Shaping a nanobody against a Thermomonosporaceae surface antigen

The target is a surface antigen from the bacterial family Thermomonosporaceae, and the sequence used here may be just one domain of it. The site lies mostly on loops that mix aromatic and polar side chains. The binder is a nanobody of 119 residues.

Target sequence: MHRMIATAVVVSASAALFPAAPATAAASAPKAAPKAAPSVVAAPEVTSAACKKPCNRKIVNDYPYKTSSWHKTDPWNFYRRECVSFAAWRIRQRLGVKFHNHFRGVQWGNAKNWDNAARRARVKVNRTPKVGAIAQWNAGKFGHVAYVARVNRSTVVVEEYNKGGTHRYGTRTIKRSSVQNYIHFF

Starting nanobody: EVQLVESGGGLVQPGGSLRLSCAASGRTFIIAAMGWFRQAPGQEREFVALILLPSGITDYSDSAKGRFTISRDNAKNTVYLQMNSLKPEDTGVYFCAALTRRSQEPDYWGQGTQVTVSS

Modelled complex:
């Protein structure tokens, strides 16, 4: 057990080192300064099984927090309207995986960490796209993730949130080789 | 700084049950999830079960699913691991963990409690 914090109570100043402002434009699920009030709206349900082929290819903004404040976390402990929160929604809704920010005991955090987190969590990572895979990039301060809705010969169509700091839904058709990693939860 | 105190380990025969407890104190508002990891001699620490805070969403390793149940007492910052149908391969030191949302903040670990499943 490395990095264990001894039981010794640290006399260090408990001045809260609250991280950067919660309004991060491209931030994937950074750990926010905690709040006194639980503001989490209970997210229902849903993901008893992976959805059928027509469902998993559908391009639609069905993300339940699309009009919510992005200063709040989703039920899976990602900030709402960030790329990681949308990806978690797709993983749960379409793939039937009970994914969350600490899935299989690994902190997933910012999108740039998702390739390493997936490897530690024994989730397959490769360069081969499939419908339902999560496209992942390490570039930029926080990285990026998107859901692969369609695979063509040389391109993929992805769905995403917060591309370019918008906090909004988007789609792109991109070269499949431009994606650094594909993460497969199924 | 978060302090974790585990209890409930012990010796049990195969098929038996144990209930582990873990109480968190200190700066508990930074905790995003609490749960249990275990380590057998000569092996890496492995995930057992987690519960997300405040949502209460639970997660289990494949080896724990169906046999172990994680729960919490909302009022006490305490989580429990009910372990049923224990097998010799469940033997190990069980560590409580308080996992934070940010990678820049450390996760917190208890000192561990021994669980031994043998005939």
């Amino acid at each position: 057990m490395h990095r264990m914090i001894a039981t010794a109570v640290v006399v260090s100043a408990s001045a809260a080192l609250f991280p950067a402002a919660p309004a991060t434009a491209a931030a994937s699920a950074p750990k926010a300064a905690p709040k006194a009030a639980p503001s989490v709206v209970a997210a229902p349900e849903v993901t008893s099984a992976a959805c059928k082929k027509p469902c998993n290819r559908k391009i639609v903004n069905d993300y339940p927090y699309k009009t919510s404040s992005w200063h709040k976390t989703d039920p899976w402990n990602f900030y709402r309207r960030e790329c990681v929160s949308f990806a978690a929604w797709r993983i749960r809704q379409r793939l039937g995986v009970k994914f969350h920010n600490h899935f299989r005991g690994v902190q997933w955090g910012n999108a740039k960490n998702w390739d390493n987190a997936a490897r530690r969590a024994r989730v397959k990572v490769n360069r081969t796209p499939k419908v339902g895979a999560i496209a992942q990039w390490n570039a930029g301060k926080f990285g990026h993730v998107a859901y692969v809705a369609r695979v063509n010969r040389s391109t993929v169509v992805v769905e995403e949130y917060n591309k370019g700091g918008t906090h909004r839904y988007g789609t792109r058709t991109i070269k499949r080789s431009s994606v650094q990693n594909y993460i497969h939860f199924f | 700084e978060v302090q974790l105190v585990e209890s409930g380990g012990g010796l049990v025969q195969p098929g038996g049950s144990l209930r582990l407890s873990c109480a968190a104190s200190g700066r508990t508002f930074i905790i995003a999830a609490m749960g249990w990891f275990r380590q057998a001699p000569g092996q890496e620490r492995e995930f057992v079960a987690l519960i997300l805070l405040p949502s209460g969403i639970t997660d289990y390793s494949d080896s724990a699913k169906g046999r172990f149940t994680i729960s919490r007492d909302n009022a006490k910052n305490t989580v429990y691991l009910q372990m049923n149908s224990l097998k010799p391969e469940d033997t190990g030191v069980y560590f409580c963990a308080a996992l934070t949302r940010r990678s820049q903040e450390p996760d917190y670990w208890g000192q561990g409690t021994q669980v031994t499943v043998s005939s």

Residues are numbered sequentially along each chain, not by an antibody scheme. Every structure and effect on binding described here is a computed estimate, and none has been measured. Each substitution is in the nanobody, and each variant is compared with the parent sequence, meaning the best design so far.

Which direction is binding predicted to move with L52V+Y108W? Sharply downward. In the parent, L52 in CDR2 rests against the target's W76, N77 and H100, while Y108 in CDR3 has no steady contact. The variant yields no reliable bound structure. The shorter valine may fail to reach across that surface, but the bulkier tryptophan could also be responsible.

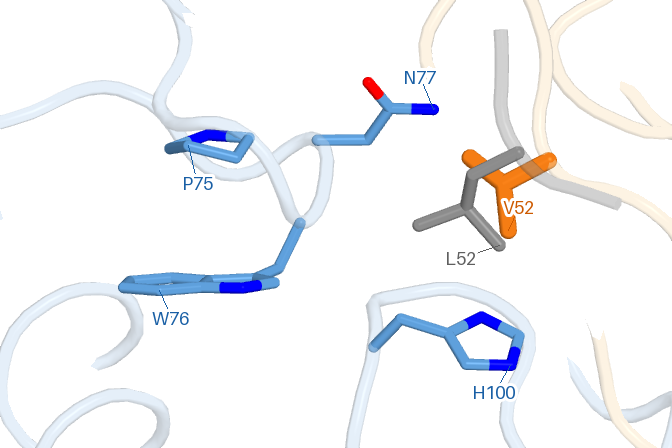
L52V near the target's W76, N77 and H100, with the old side chain gray, the new one orange and target residues blue. Dashes in these pictures mark polar contacts in a single prediction; some don't hold up in repeat predictions, and the text doesn't count them.

How would you describe the predicted impact of A33Q on binding? Strongly negative, most likely. A33 in CDR1 only grazes the target's H102, and with glutamine there the model cannot place the nanobody with confidence. A light contact need not mean spare room: a long polar side chain may crowd a space that suits a methyl group.

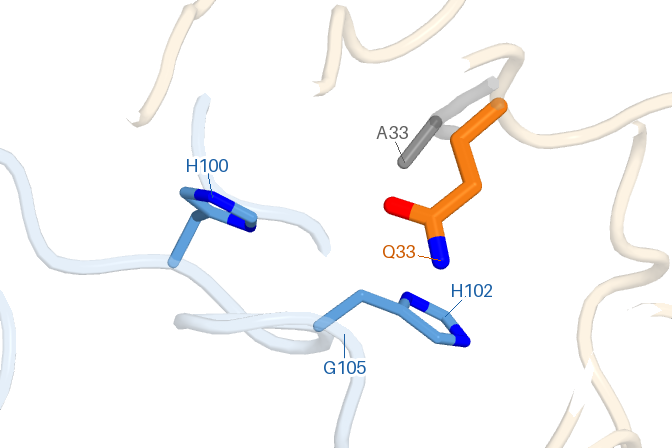
A33Q beside the target's H100, H102 and G105.

Is T100G+Q104N likely to strengthen binding? Yes, likely. The backbone of T100 in CDR3 hydrogen-bonds to the target's H102 and Q107. G100 keeps only the bond to H102, and the nanobody adopts a different pose. Nanobody position 104 has no steady contact before or after. Glycine may let the loop settle more comfortably, though neither substitution can be credited alone. Both enter the parent sequence.

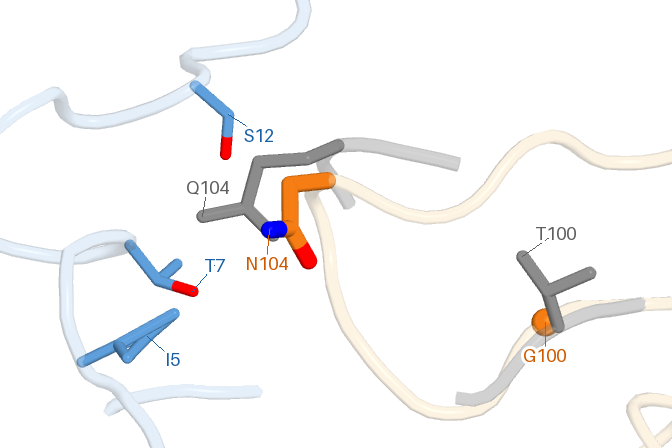
T100G+Q104N, shown with the target's I5, T7 and S12.

Is D59N expected to disrupt the binder's association with the target? Yes, severely. D59 in CDR2 lies against the target's H100 and hydrogen-bonds both to it and to the backbone of the target's R104. With asparagine, no dependable complex emerges. The two side chains are nearly the same size, so the loss probably reflects the missing negative charge or the exchange of an acceptor oxygen for a donor group.

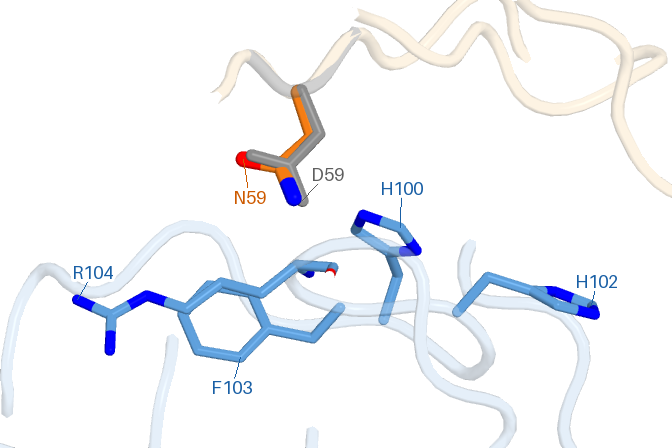
D59N next to the target's H100, H102, F103 and R104.

Which way is binding expected to move with N104H? Nowhere; it stays roughly flat. Neither asparagine nor histidine at this CDR3 position holds a steady contact with the target, which may explain the indifference even though the modelled pose changes. The parent keeps N104.

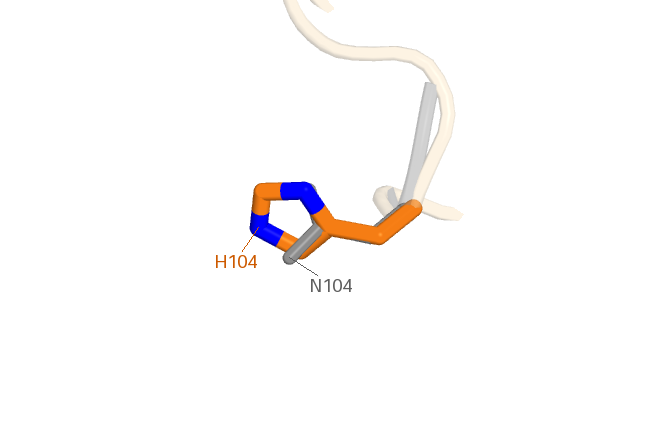
N104H, with no target residue close enough to be drawn.

How would you describe the impact of R102G+P106Y on predicted binding? Very negative, most likely. R102 in CDR3 leans on the target's Y79 and makes a backbone hydrogen bond to the target's Q107, whereas P106 has no steady contact. The variant has no trustworthy pose. Removing a large side chain and replacing a rigid proline could each reshape the loop, and this pair cannot tell the two apart.

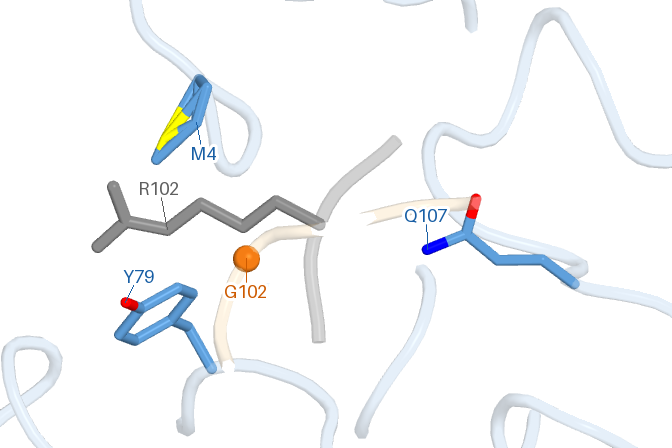
R102G near the target's Y79 and Q107.

Is A32G+P54D likely to strengthen binding? Yes, the model suggests so. Position 32 in CDR1 keeps its backbone hydrogen bond to the target's N77, a bond that needs no side chain. In CDR2, P54 has no steady contact, but D54 brushes the target's T73 and N77 in a new pose. Extra backbone freedom or a polar group beside these polar residues might help, though the contributions are not separated. Both substitutions are carried forward.

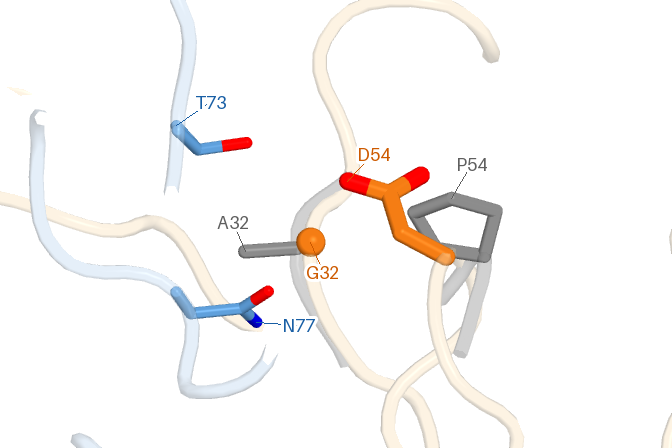
A32G+P54D with the target's T73 and N77.

Does P106Y on its own disrupt the modelled association? Yes, association is badly disrupted. P106 still has no steady target contact, yet tyrosine leaves the complex without a convincing arrangement. Lost contacts cannot explain this. Proline may hold CDR3 in a useful shape, or the aromatic ring may get in the way. This substitution could be enough to account for the earlier result with R102G+P106Y.

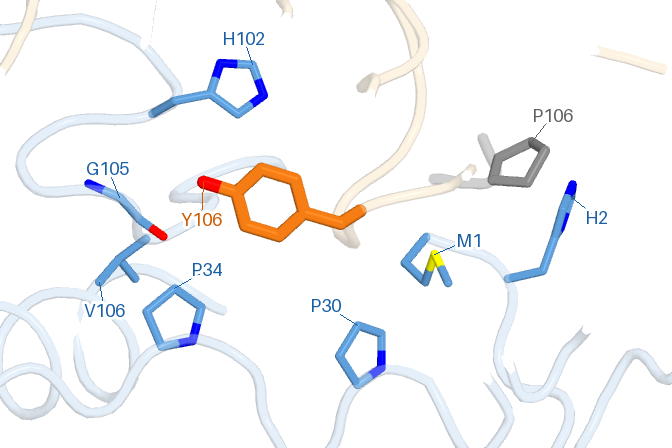
P106Y, shown with target residues including H102, G105 and V106.

Which direction does predicted binding move with R102G alone? Upward. In the current parent, R102 lies against the target's Y79, forms a salt bridge with its E82 and makes a backbone hydrogen bond to its Q107. G102 gives up all of these and, in a different pose, forms backbone hydrogen bonds to the target's N77 and N101. Glycine probably lets the main chain approach these two amides, a fit that seems to outweigh the salt bridge. G102 joins the parent sequence.

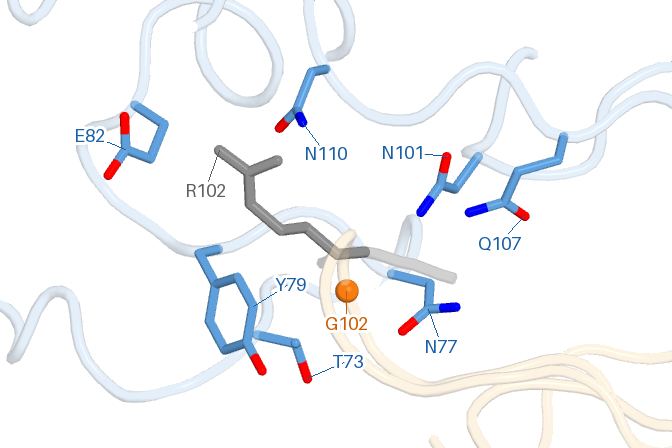
R102G among the target's N77, Y79, E82, N101 and Q107.

How would you describe the expected impact of R101F? Negligible, most likely. R101 in CDR3 touches the target's T73 and hydrogen-bonds to it. In a changed pose, F101 loses that bond but sits against the target's T73 and N77 and gains a backbone hydrogen bond to its N101. The exchange appears about even, suggesting that a positive charge is not essential here. R101 stays.

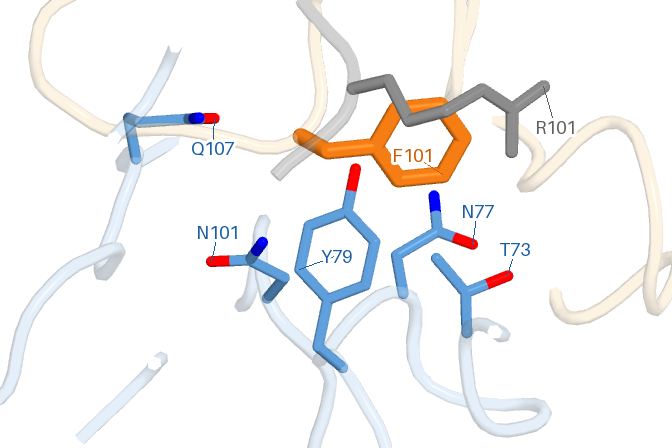
R101F near the target's T73, N77 and N101.

Is D107E likely to strengthen binding? No, it is probably neutral. D107 in CDR3 has no steady contact, and the longer glutamate just reaches the target's Q107. The pose shifts, and the nanobody's E105 gains a backbone hydrogen bond to the same glutamine. These additions at the edge of the interface seem to count for little, and the parent is unchanged.

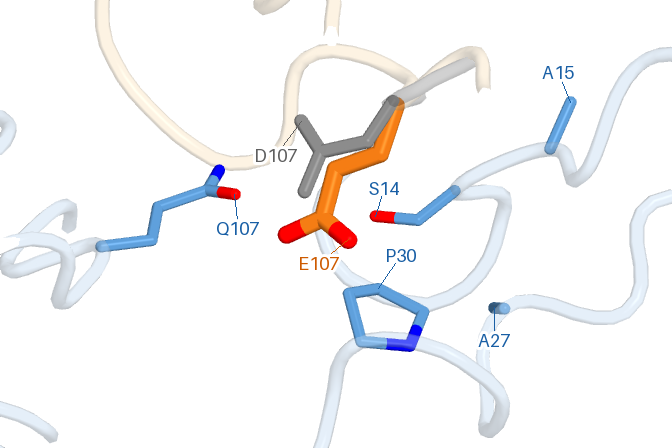
D107E, shown with target residues including Q107.

Is S55N predicted to disrupt association with the target? Yes, heavily. S55 in CDR2 nestles against the target's P75 and hydrogen-bonds to its backbone. The asparagine variant cannot be positioned reliably. Asparagine can also donate a hydrogen bond, so the likely problem is geometry: its larger amide may not fit where a short hydroxyl does.

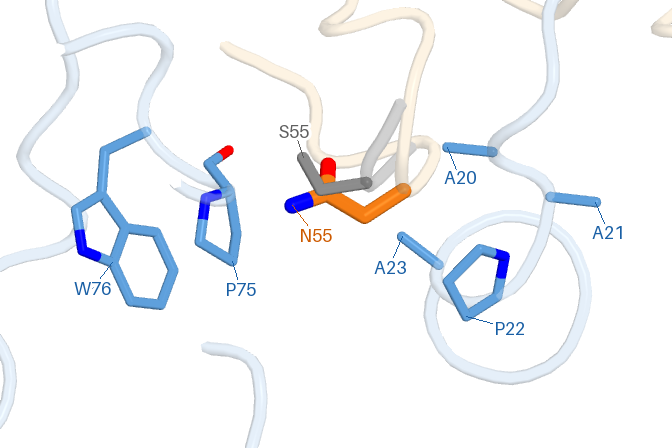
S55N beside the target's P75 and W76.

Where is binding predicted to go with R27V? Downward. Position 27 in CDR1 has no steady target contact as either arginine or valine, although the pose changes. The contacts do not explain the decline, and an indirect effect on loop shape or overall charge is only a guess. R27 is retained.

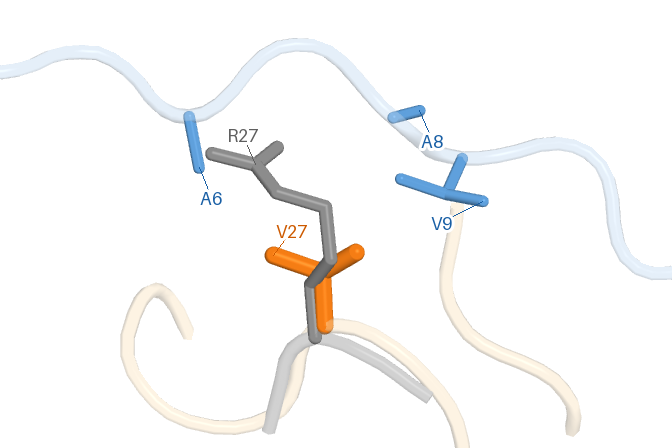
R27V, shown with the target's A6, A8 and V9.

What impact is L50V+L52W expected to have on binding? A strongly negative one, most likely. These CDR2 leucines cover adjoining target rings, with L50 against H100 and H102, and L52 against W76 and H100. The variant gives no credible complex. Valine could leave a gap and tryptophan could overfill the space, but either substitution might be the cause.

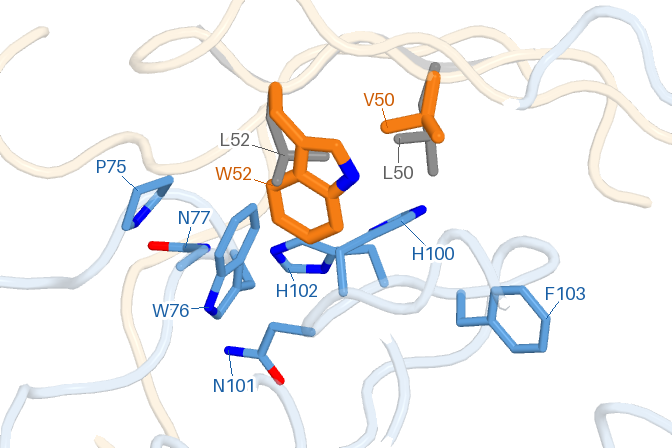
L50V+L52W facing the target's W76, H100 and H102.

Is S55D likely to strengthen binding? No, it probably weakens it greatly. The parent's serine touches the target's P75 and bonds to its backbone, while aspartate leaves the model without a dependable pose. A carboxylate cannot normally donate a hydrogen bond to a backbone carbonyl. Since neutral asparagine also fares poorly, extra size may matter as much as charge.

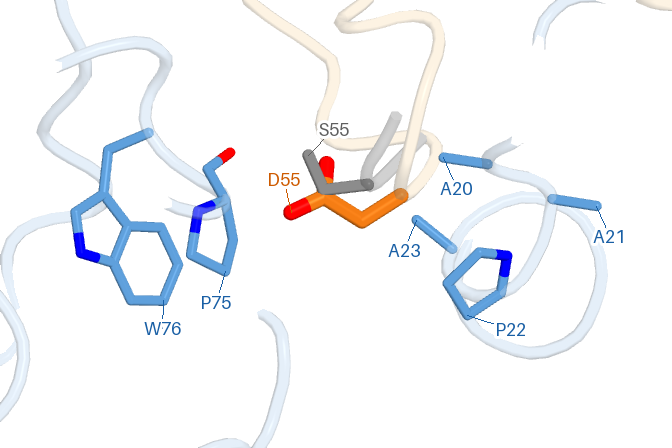
S55D beside the target's P75 and W76.

Does S55M+D59T disrupt the predicted association? Yes, profoundly. The pair replaces the serine that bonds to the target's P75 and the aspartate that bonds to its H100 and R104, and no well-defined complex results. Methionine has no hydroxyl, and threonine is uncharged with less reach than aspartate. The blame cannot be divided, but the outcome agrees with the single substitutions at both positions.

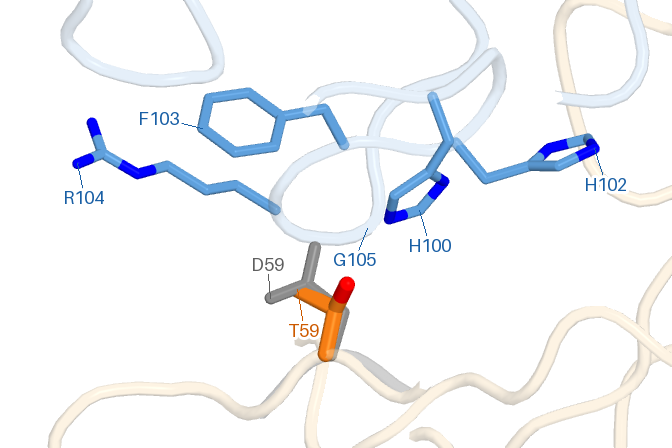
D59T near the target's H100, H102, F103 and R104.

Which direction is binding expected to move with E105R? Upward. E105 in CDR3 has no steady contact, whereas R105 lightly touches the target's Y79. The pose shifts, and the nanobody's S103 loses a hydrogen bond to the target's N110. Arginine can interact favorably with an aromatic ring, but so faint a contact explains the gain only in part, and the charge reversal may contribute. R105 is kept.

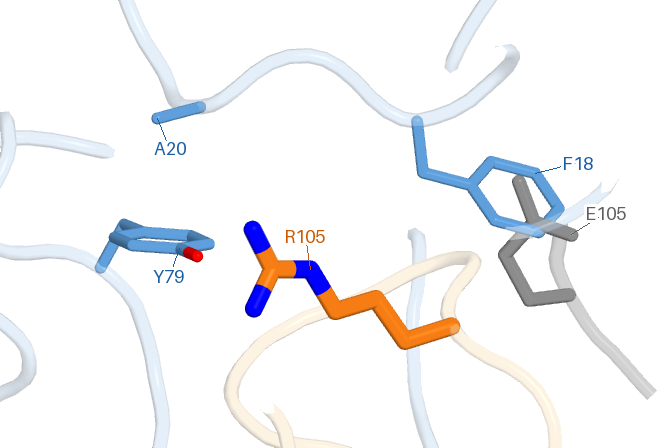
E105R near the target's Y79.

The best design overall carries A32G+P54D+T100G+R102G+Q104N+E105R. It is predicted to bind far better than the starting nanobody, and its interface is modelled with confidence.

Final nanobody: EVQLVESGGGLVQPGGSLRLSCAASGRTFIIGAMGWFRQAPGQEREFVALILLDSGITDYSDSAKGRFTISRDNAKNTVYLQMNSLKPEDTGVYFCAALGRGSNRPDYWGQGTQVTVSS

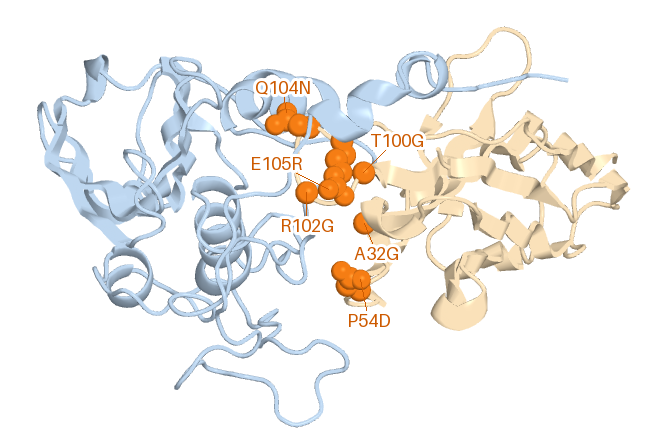
The final complex, with the target pale blue, the nanobody pale orange and side chains that differ from the start as orange spheres.

The predictions favor a binder that covers the target's W76, H100 and H102 with medium-sized hydrophobic side chains, here L50, L52 and L99, while framework residues F37 and F47 lie over the target's R104 and G105. The leucines at 50 and 52 look worth keeping, though they are only ever changed in paired substitutions. Two polar anchors in the binder appear especially particular: a small hydroxyl at 55 for the backbone of the target's P75, and a carboxylate at 59 for the target's H100 and the backbone of its R104.

In CDR3, the predictions favor close main-chain contact, with G100 bonding to the target's N77 and G102 to its N77 and N101. Binder position 101 meets the target's T73 about equally well as arginine or phenylalanine, S103 rests on the target's G109 and N110, and arginine is preferred to glutamate at 105. The modelled results argue against enlarging the binder's A33 or S55, neutralizing D59, or replacing P106 with tyrosine or R27 with valine, even though those last two positions make no steady contact with the target.